A leucine on a helix of the target lay at the center of this binding site, flanked by other nonpolar side chains and a strand bearing a tyrosine and a lysine. The target was a BMC domain-containing protein from Bacillota, possibly a single domain of it, and the binder was a helical minibinder of 73 residues. All structures and outcomes described here were computed, and none was tested by experiment.

Target sequence: MKGTALGLIETVGLTAAVTALDAACKTADVTLVGYEKVIGAGKAVSVAIQVVGEVAAVQAAVNAGAAAGGRVGKVLAARVIPRPHEEVDQLIKKFEKNLKKEEKKEE

Starting binder sequence: SEFSEEELAKEIKEAMEQLDEFGESASENNKYTVKIMFSFMEDLIEDVDDEELREELKDLLQYYKDRFRRRYN

A model of the two together, with the target as the first chain:
């Protein structure tokens, strides 16, 4: 995974998450590789999105995404991991392989 | 913040609208992101307990998926 970093943005609510994702993807060349949801008591929702790309792209995307998400709702966390843990590297490779397969299917 | 069942559904609907706007101008790589987020919406809809509301949301999601496909097929 040459020069790959992992960006994470966690928000309260879906609207803030999609807003953050939109801004992140428009600001830099990053790819969504994961999401997690938590639905707590009373149906409270927090959403974490995970993007990958070159370190500078991920930094710009996470900064822009967190700012945009924060204007709409609450951002719980925004992090950039320049050299993700080996297990996360394997997850990133798996998602990238699956994304390439989906591109071939749609051609 | 805590959500009622209706607030969860409202959030899903608003997220679908935002995804539709994002998909309108998406780059080639971001088209796959939109498809992944449609799958995320499907997962969230399954967490809606009210069957009638869940089916309404499924129909609405299909409408937005069809809009997306028409733009890029």
């Amino acid at each position: 995974m040459k020069g790959t970093a992992l960006g994470l943005i966690e928000t309260v609510g879906l609207t803030a998450a999609v807003t953050a994702l939109d801004a992140a993807c428009k600001t830099a060349d990053v790819t969504l590789v994961g999401y997690e949801k938590v639905i707590g008591a009373g149906k409270a929702v927090s959403v974490a999105i995970q993007v990958v790309g070159e370190v500078a792209a991920v930094q710009a995307a996470v900064n822009a995404g967190a700012a945009a998400g924060g204007r709409v709702g609450k951002v719980l966390a925004a992090r950039v991991i320049p050299r993700p843990h080996e297990e996360v590297d394997q997850l990133i490779k798996k998602f990238e392989k699956n994304l390439k397969k989906e591109e071939k299917k749609e051609e | 913040s805590e959500f009622s069942e209706e607030e969860l559904a409202k959030e899903i609907k608003e997220a679908m609208e935002q995804l539709d706007e994002f998909g309108e101008s998406a780059s080639e790589n971001n088209k796959y992101t939109v498809k992944i987020m449609f799958s995320f919406m499907e997962d969230l809809i399954e967490d809606v307990d009210d069957e009638e509301l869940r089916e309404e949301l499924k129909d609405l999601l299909q409408y937005y998926k069809d809009r997306f496909r028409r733009r890029y097929n």

That leucine, L14, met both of the binder's interface helices. The first helix ran past the target's T15, T19, D22 and C25, while the second lay against its L21, L32, Y35 and K37. Acidic binder residues paired with the target's K37 and K43. Each candidate carried one or two swaps and was compared with the working design, the best found up to that point.

## Candidate 1: F22L

In the modelled complex, the F22L variant bound about as favorably as the starting design. F22, on the binder's first helix, had rested against the target's D22 and C25, whereas the smaller leucine reached only D22. Binder I36 picked up the target's F95 and L99, which may have offset contacts lost at C25 and L32. The swap was not kept.

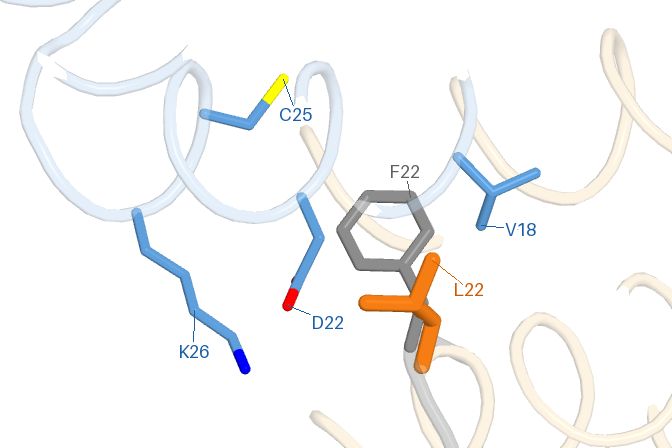
F22L is shown beside the target's V18, D22, C25 and K26, with the old side chain gray, the new one orange and target residues blue. In every panel, a dashed line is a polar contact in that particular model; the text counts only contacts that most of the models share.

## Candidate 2: S4T

The prediction for S4T suggested unchanged binding. Near the start of the binder's first helix, serine had only grazed the target's G42 and K43, and threonine made no lasting contact. An extra methyl group apparently had little to act on here, and serine stayed.

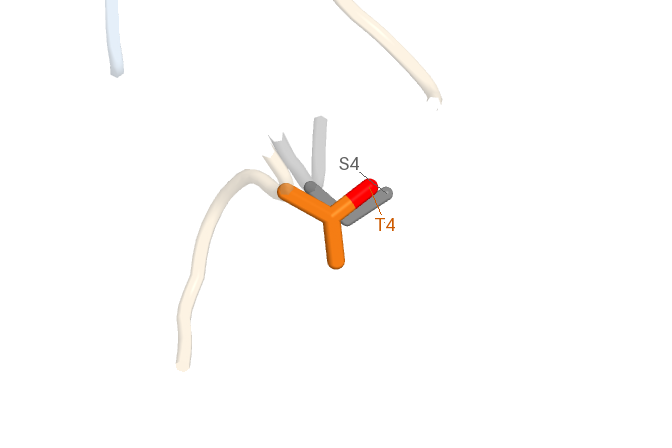
S4T is shown with the old binder laid onto the new pose and no target residue near enough to draw.

## Candidate 3: E2R and D49E

E2R with D49E was probably a neutral change in predicted binding. Binder position 2 had no steady partner with either charge. In the loop after the second helix, D49 had formed a salt bridge with the target's K43, which the longer glutamate lost. That bridge therefore seemed dispensable, but neither swap was adopted.

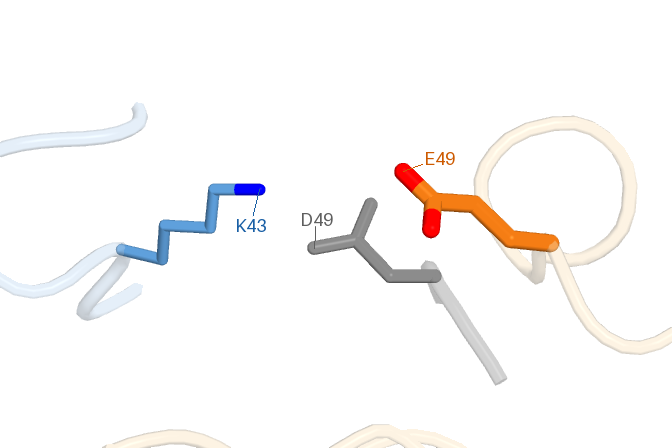
D49E is shown with the target's K43.

## Candidate 4: F40L

With F40L, the predicted grip on the target tightened greatly. F40, in the middle of the binder's second helix, had lain against the target's L14, Y35, K37 and V47. Leucine kept the first three and added a hydrogen bond from its backbone to Y35, while binder I36 gained the target's V33 and F95.

A smaller, more flexible side chain may have let the helix settle against the strand where a rigid ring had held it off. This candidate became the working design.

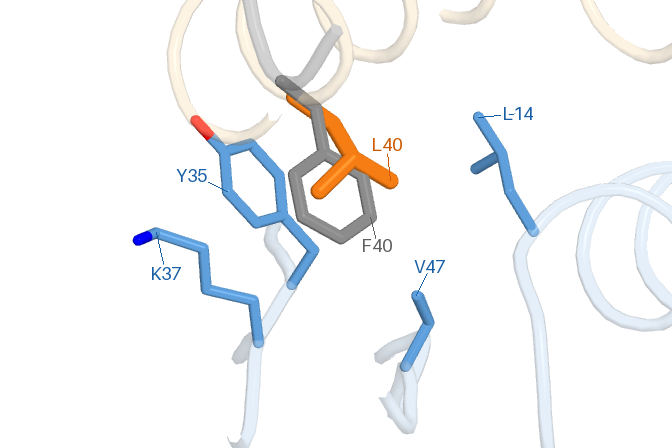
F40L is shown among the target's L14, Y35, K37 and V47.

## Candidate 5: S4Q and I36E

The variant carrying S4Q and I36E was modelled as binding less favorably than the working design. Q4 reached the target's G42 and K43. On the second helix, E36 lost the target's V33 but remained against its L32, Y35 and F95.

Placing a carboxylate among such nonpolar neighbors costs it water, a likely reason for the decline, although the swaps were not separated. New salt bridges elsewhere did not compensate, and both swaps were dropped.

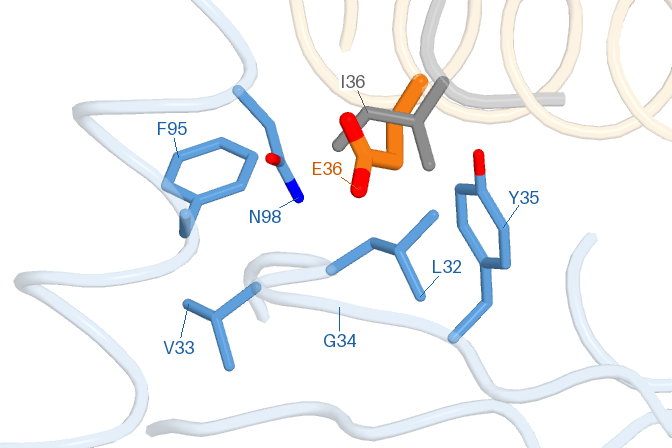
I36E is shown near the target's L32, V33, Y35 and F95.

## Candidate 6: Q18A and L44V

The calculation for Q18A with L44V pointed to better binding. On the first helix, alanine gave up glutamine's contact with the target's T15 and its hydrogen bond to T19, keeping only V18. On the second, valine still met the target's L14 and K37 but exchanged V45 for I39.

Binder E11, A15 and L19 gained contacts with the target's L14, T15 and V18, respectively. Trimming the side chains may thus have allowed a closer approach, though neither swap could be credited alone. Both entered the working design.

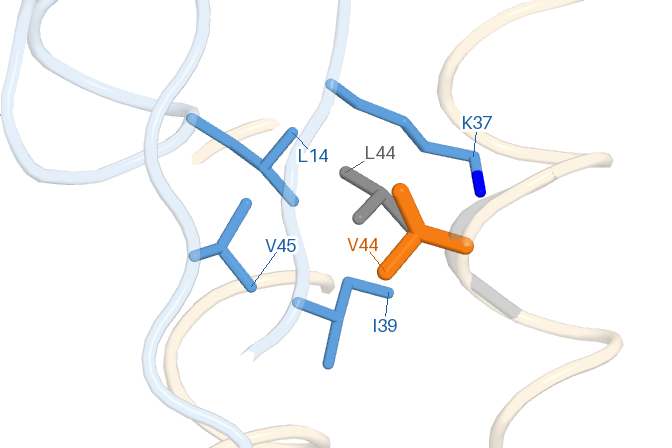
L44V is shown with the target's L14, K37, I39 and V45.

## Candidate 7: E5Q and D47Y

E5Q with D47Y was predicted to make little difference. The swaps removed salt bridges from binder E5 to the target's K43 and from binder D47 to its K37. Q5 found no regular partner, but Y47 lay against the target's K37 and I39. Ring packing may have replaced some of the lost attraction, or these charge pairs may have been worth little in water. Neither swap was retained.

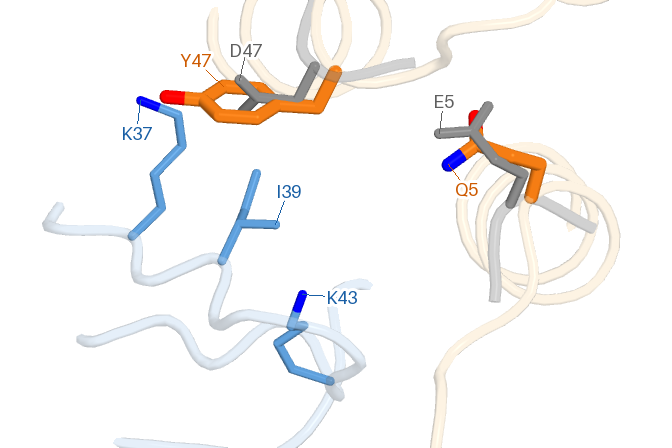
D47Y and E5Q are shown with the target's K37, I39 and K43.

## Candidate 8: A18T and K35Y

The modelled grip neither tightened nor loosened with A18T and K35Y. Threonine touched the target's V18 as alanine had, suggesting room for a small branched residue. On the second helix, tyrosine stayed against the target's E106 but could not reproduce lysine's salt bridge. The working design remained as it was.

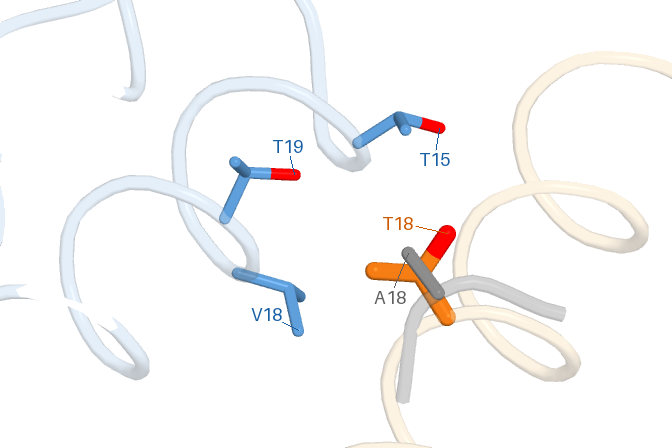
A18T is shown beside the target's T15, V18 and T19.

## Candidate 9: M41L

In the computed complex, the M41L variant bound about as well as the working design. Both side chains extended from the second helix to the target's L14, and no other contacts changed. Either nonpolar residue seemed adequate for covering that leucine, so methionine stayed.

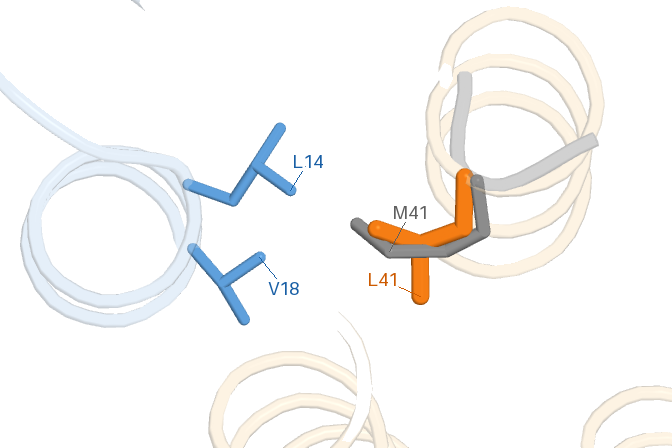
M41L is shown with the target's L14 and V18.

## Candidate 10: I12L and F22L

Predictions for I12L with F22L indicated much poorer binding. L12 pressed on the target's L14, which isoleucine had scarcely reached, while L22 lost the ring's contacts with the target's L21 and C25. Binder E11 also lost its packing on the target's L14 and a hydrogen bond to T15.

F22L alone had been neutral, which cast suspicion on I12L displacing the first helix. That earlier comparison used a different background, however, so the ring might have mattered more by now. Both swaps were discarded.

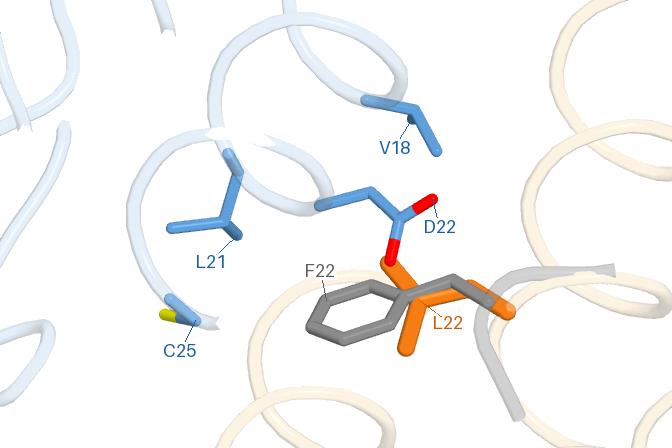
F22L is shown near the target's V18, L21, D22 and C25.

## Candidate 11: E11R and I12M

E11R with I12M was predicted to give a far worse binder. The complex could not be placed reliably, so no new contacts could be read. Binder E11 had lain against the target's G13 and L14, hydrogen bonding to T15 and to the backbone of L14 and T15.

Backbone NH groups exposed at the start of a helix suit a carboxylate, and arginine cannot accept their hydrogen bonds. This was a plausible cause, although I12M may have contributed. Neither swap went forward.

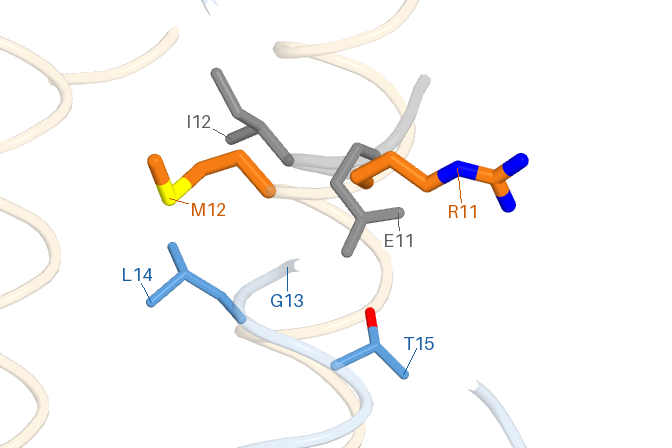
E11R and I12M are shown with the target's G13, L14 and T15.

## Candidate 12: E11N and A18Y

The expected grip loosened sharply with E11N and A18Y. Shorter and uncharged, N11 lost glutamate's hydrogen bonds and merely brushed the target's T15. Y18 met T15 instead of the target's V18, and binder F22 came away from the target's C25. The missing carboxylate, the bulky ring or both could have unseated the first helix. The pair was set aside.

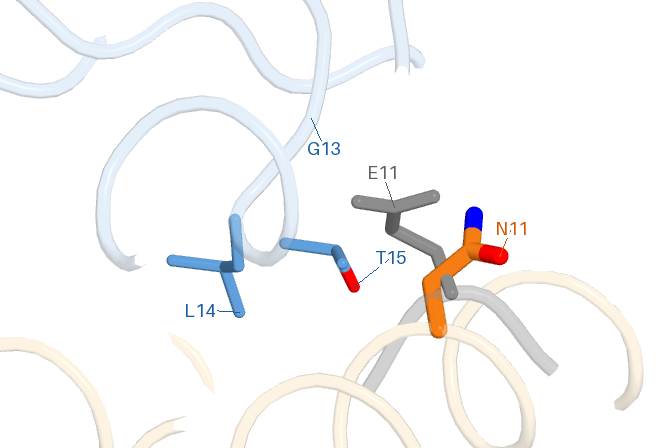
E11N is shown with the target's G13, L14 and T15.

## Candidate 13: S4D and T33S

As modelled, the variant with S4D and T33S bound more favorably than the working design. D4 settled against the target's G42 and K43, where a negative charge should suit the lysine, although no salt bridge appeared. On the second helix, S33 lost threonine's contact with the target's L21 but stayed against L32 and formed a hydrogen bond to its backbone.

Removing a methyl group may have freed the hydroxyl to reach that backbone. The two contributions were not separated, and both swaps joined the working design.

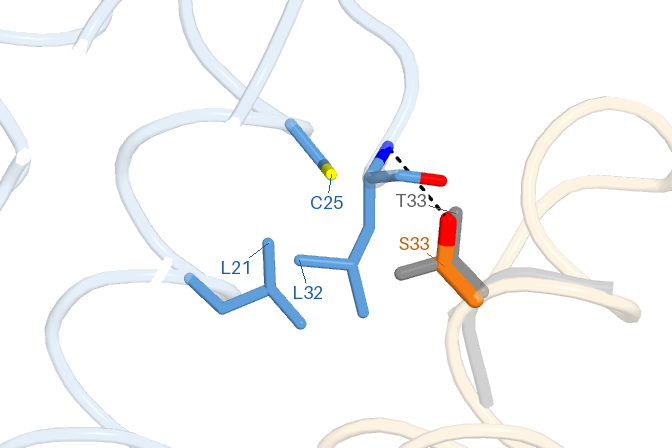
T33S is shown beside the target's L21, C25 and L32.

## Candidate 14: N30E and Y32K

The computed result for N30E with Y32K suggested no real change in binding. Early in the second helix, E30 touched the target's C25 just as asparagine had, while K32 abandoned tyrosine's contacts with the target's L99 and E103. The target's E106 traded its salt bridge with binder K35 for bridges with K65 and R69. This edge of the interface seemed adaptable, and neither swap was kept.

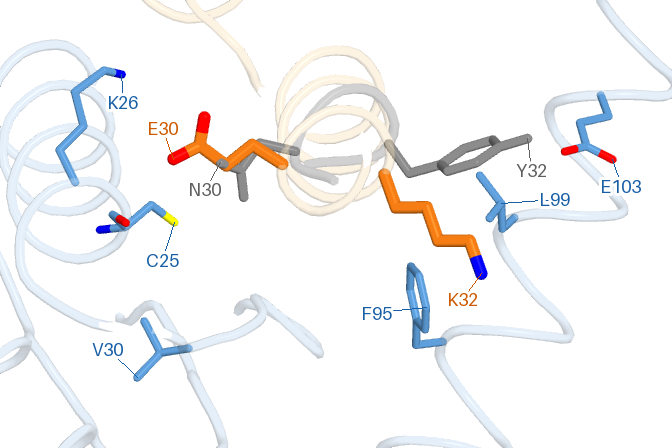
Y32K and N30E are shown with the target's C25, K26, L99 and E103.

## Candidate 15: E11D

E11D was likely a neutral swap, according to the prediction. Despite its shorter reach, aspartate kept the packing on the target's G13 and L14 and the hydrogen bonds to the backbone of L14 and T15, and it also bonded to T15 itself. Beside the arginine and asparagine candidates, this suggested that the carboxylate mattered more than chain length. Glutamate stayed in place.

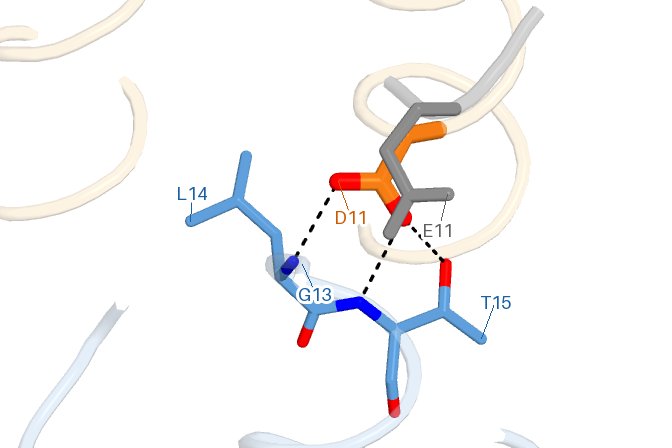
E11D is shown with the target's G13, L14 and T15.

## Candidate 16: Y32K and D43E

With Y32K and D43E, the computed grip held about level. K32 only skimmed the target's L99. On the second helix, E43 preserved aspartate's hydrogen bond to the target's Y35 and reached its K37 for a salt bridge. Binder D47 meanwhile moved its bridge from the target's K37 to K43, so the charges largely changed partners. The working design was unchanged.

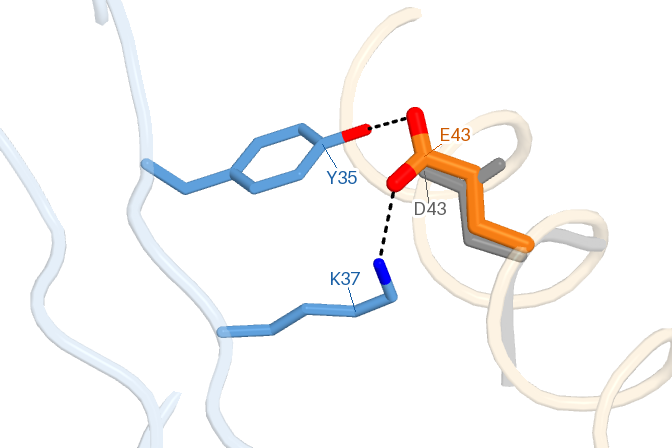
D43E is shown with the target's Y35 and K37.

## Candidate 17: L19F and D49Y

In the predicted complex, the variant with L19F and D49Y bound far less favorably than the working design. On the first helix, F19 met the target's V18 as leucine had. Y49 lost the salt bridge to the target's K43, and binder D4 and L8 also came away from that lysine.

Losing the bridge had been tolerated with D49E, so the bulk of either ring or the removal of the negative charge may have mattered more. The contacts did not settle the cause, and both swaps were dropped.

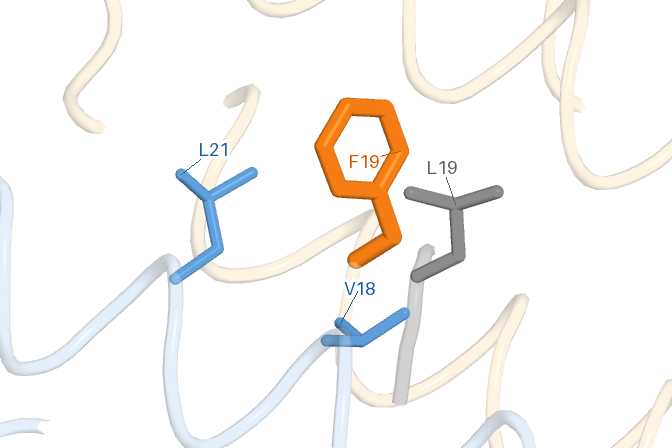
L19F is shown beside the target's V18 and L21.

## Candidate 18: D43E and D47Y

Modelling D43E with D47Y suggested essentially unchanged binding. E43 again bonded to the target's Y35 and paired with its K37. Y47 gave up aspartate's bridge to K37 while remaining against the target's I39. One acidic partner for that lysine appeared to serve as well as another, and neither swap was adopted.

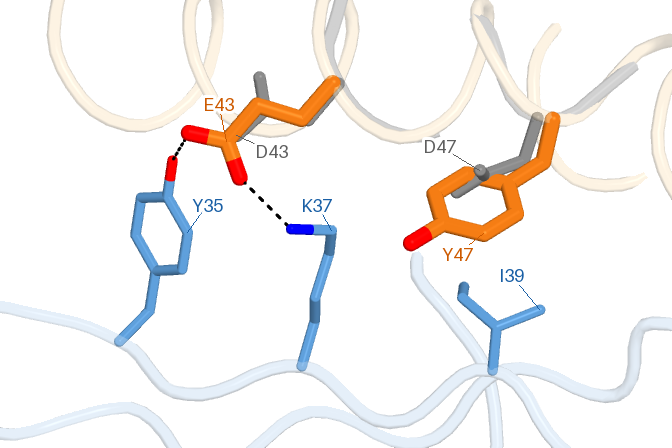
D47Y and D43E are shown with the target's Y35, K37 and I39.

## The resulting design

The best design overall was candidate 13, which carried S4D, Q18A, T33S, F40L and L44V. It was predicted to bind far better than the starting design, and its interface was modelled with confidence.

Final binder sequence: SEFDEEELAKEIKEAMEALDEFGESASENNKYSVKIMFSLMEDVIEDVDDEELREELKDLLQYYKDRFRRRYN

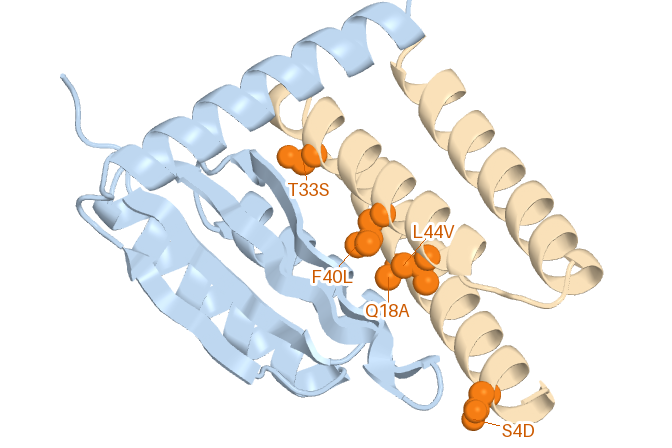
The whole final complex is shown with the target pale blue, the binder pale orange and the side chains that differ from the start as orange spheres.

## What the target wanted

The predictions favored compact nonpolar side chains over the target's L14 and neighboring strands. Leucine in place of phenylalanine at binder position 40 was the only gain traced to a single swap. Around it, the favored binder residues were isoleucine at 36, methionine or leucine at 41, and valine at 44. Alanine or threonine at 18 suited the target's V18.

Among the binder's polar residues, the predictions favored glutamate or aspartate at 11, facing the backbone of the target's L14 and T15. Serine at 33, bonded to the backbone of the target's L32, and aspartate at 4, beside its K43, helped as a pair. Individual salt bridges to the target's K37, K43 and E106 could be lost or exchanged at little predicted cost.

The changes to avoid were a charge at binder position 36, loss of the carboxylate at 11, replacement of I12, and aromatic rings at 18, 19 or 49. F22 was also safer left in place. Each of these warnings came from paired swaps, so the predictions weighed against the combinations more firmly than against any one residue.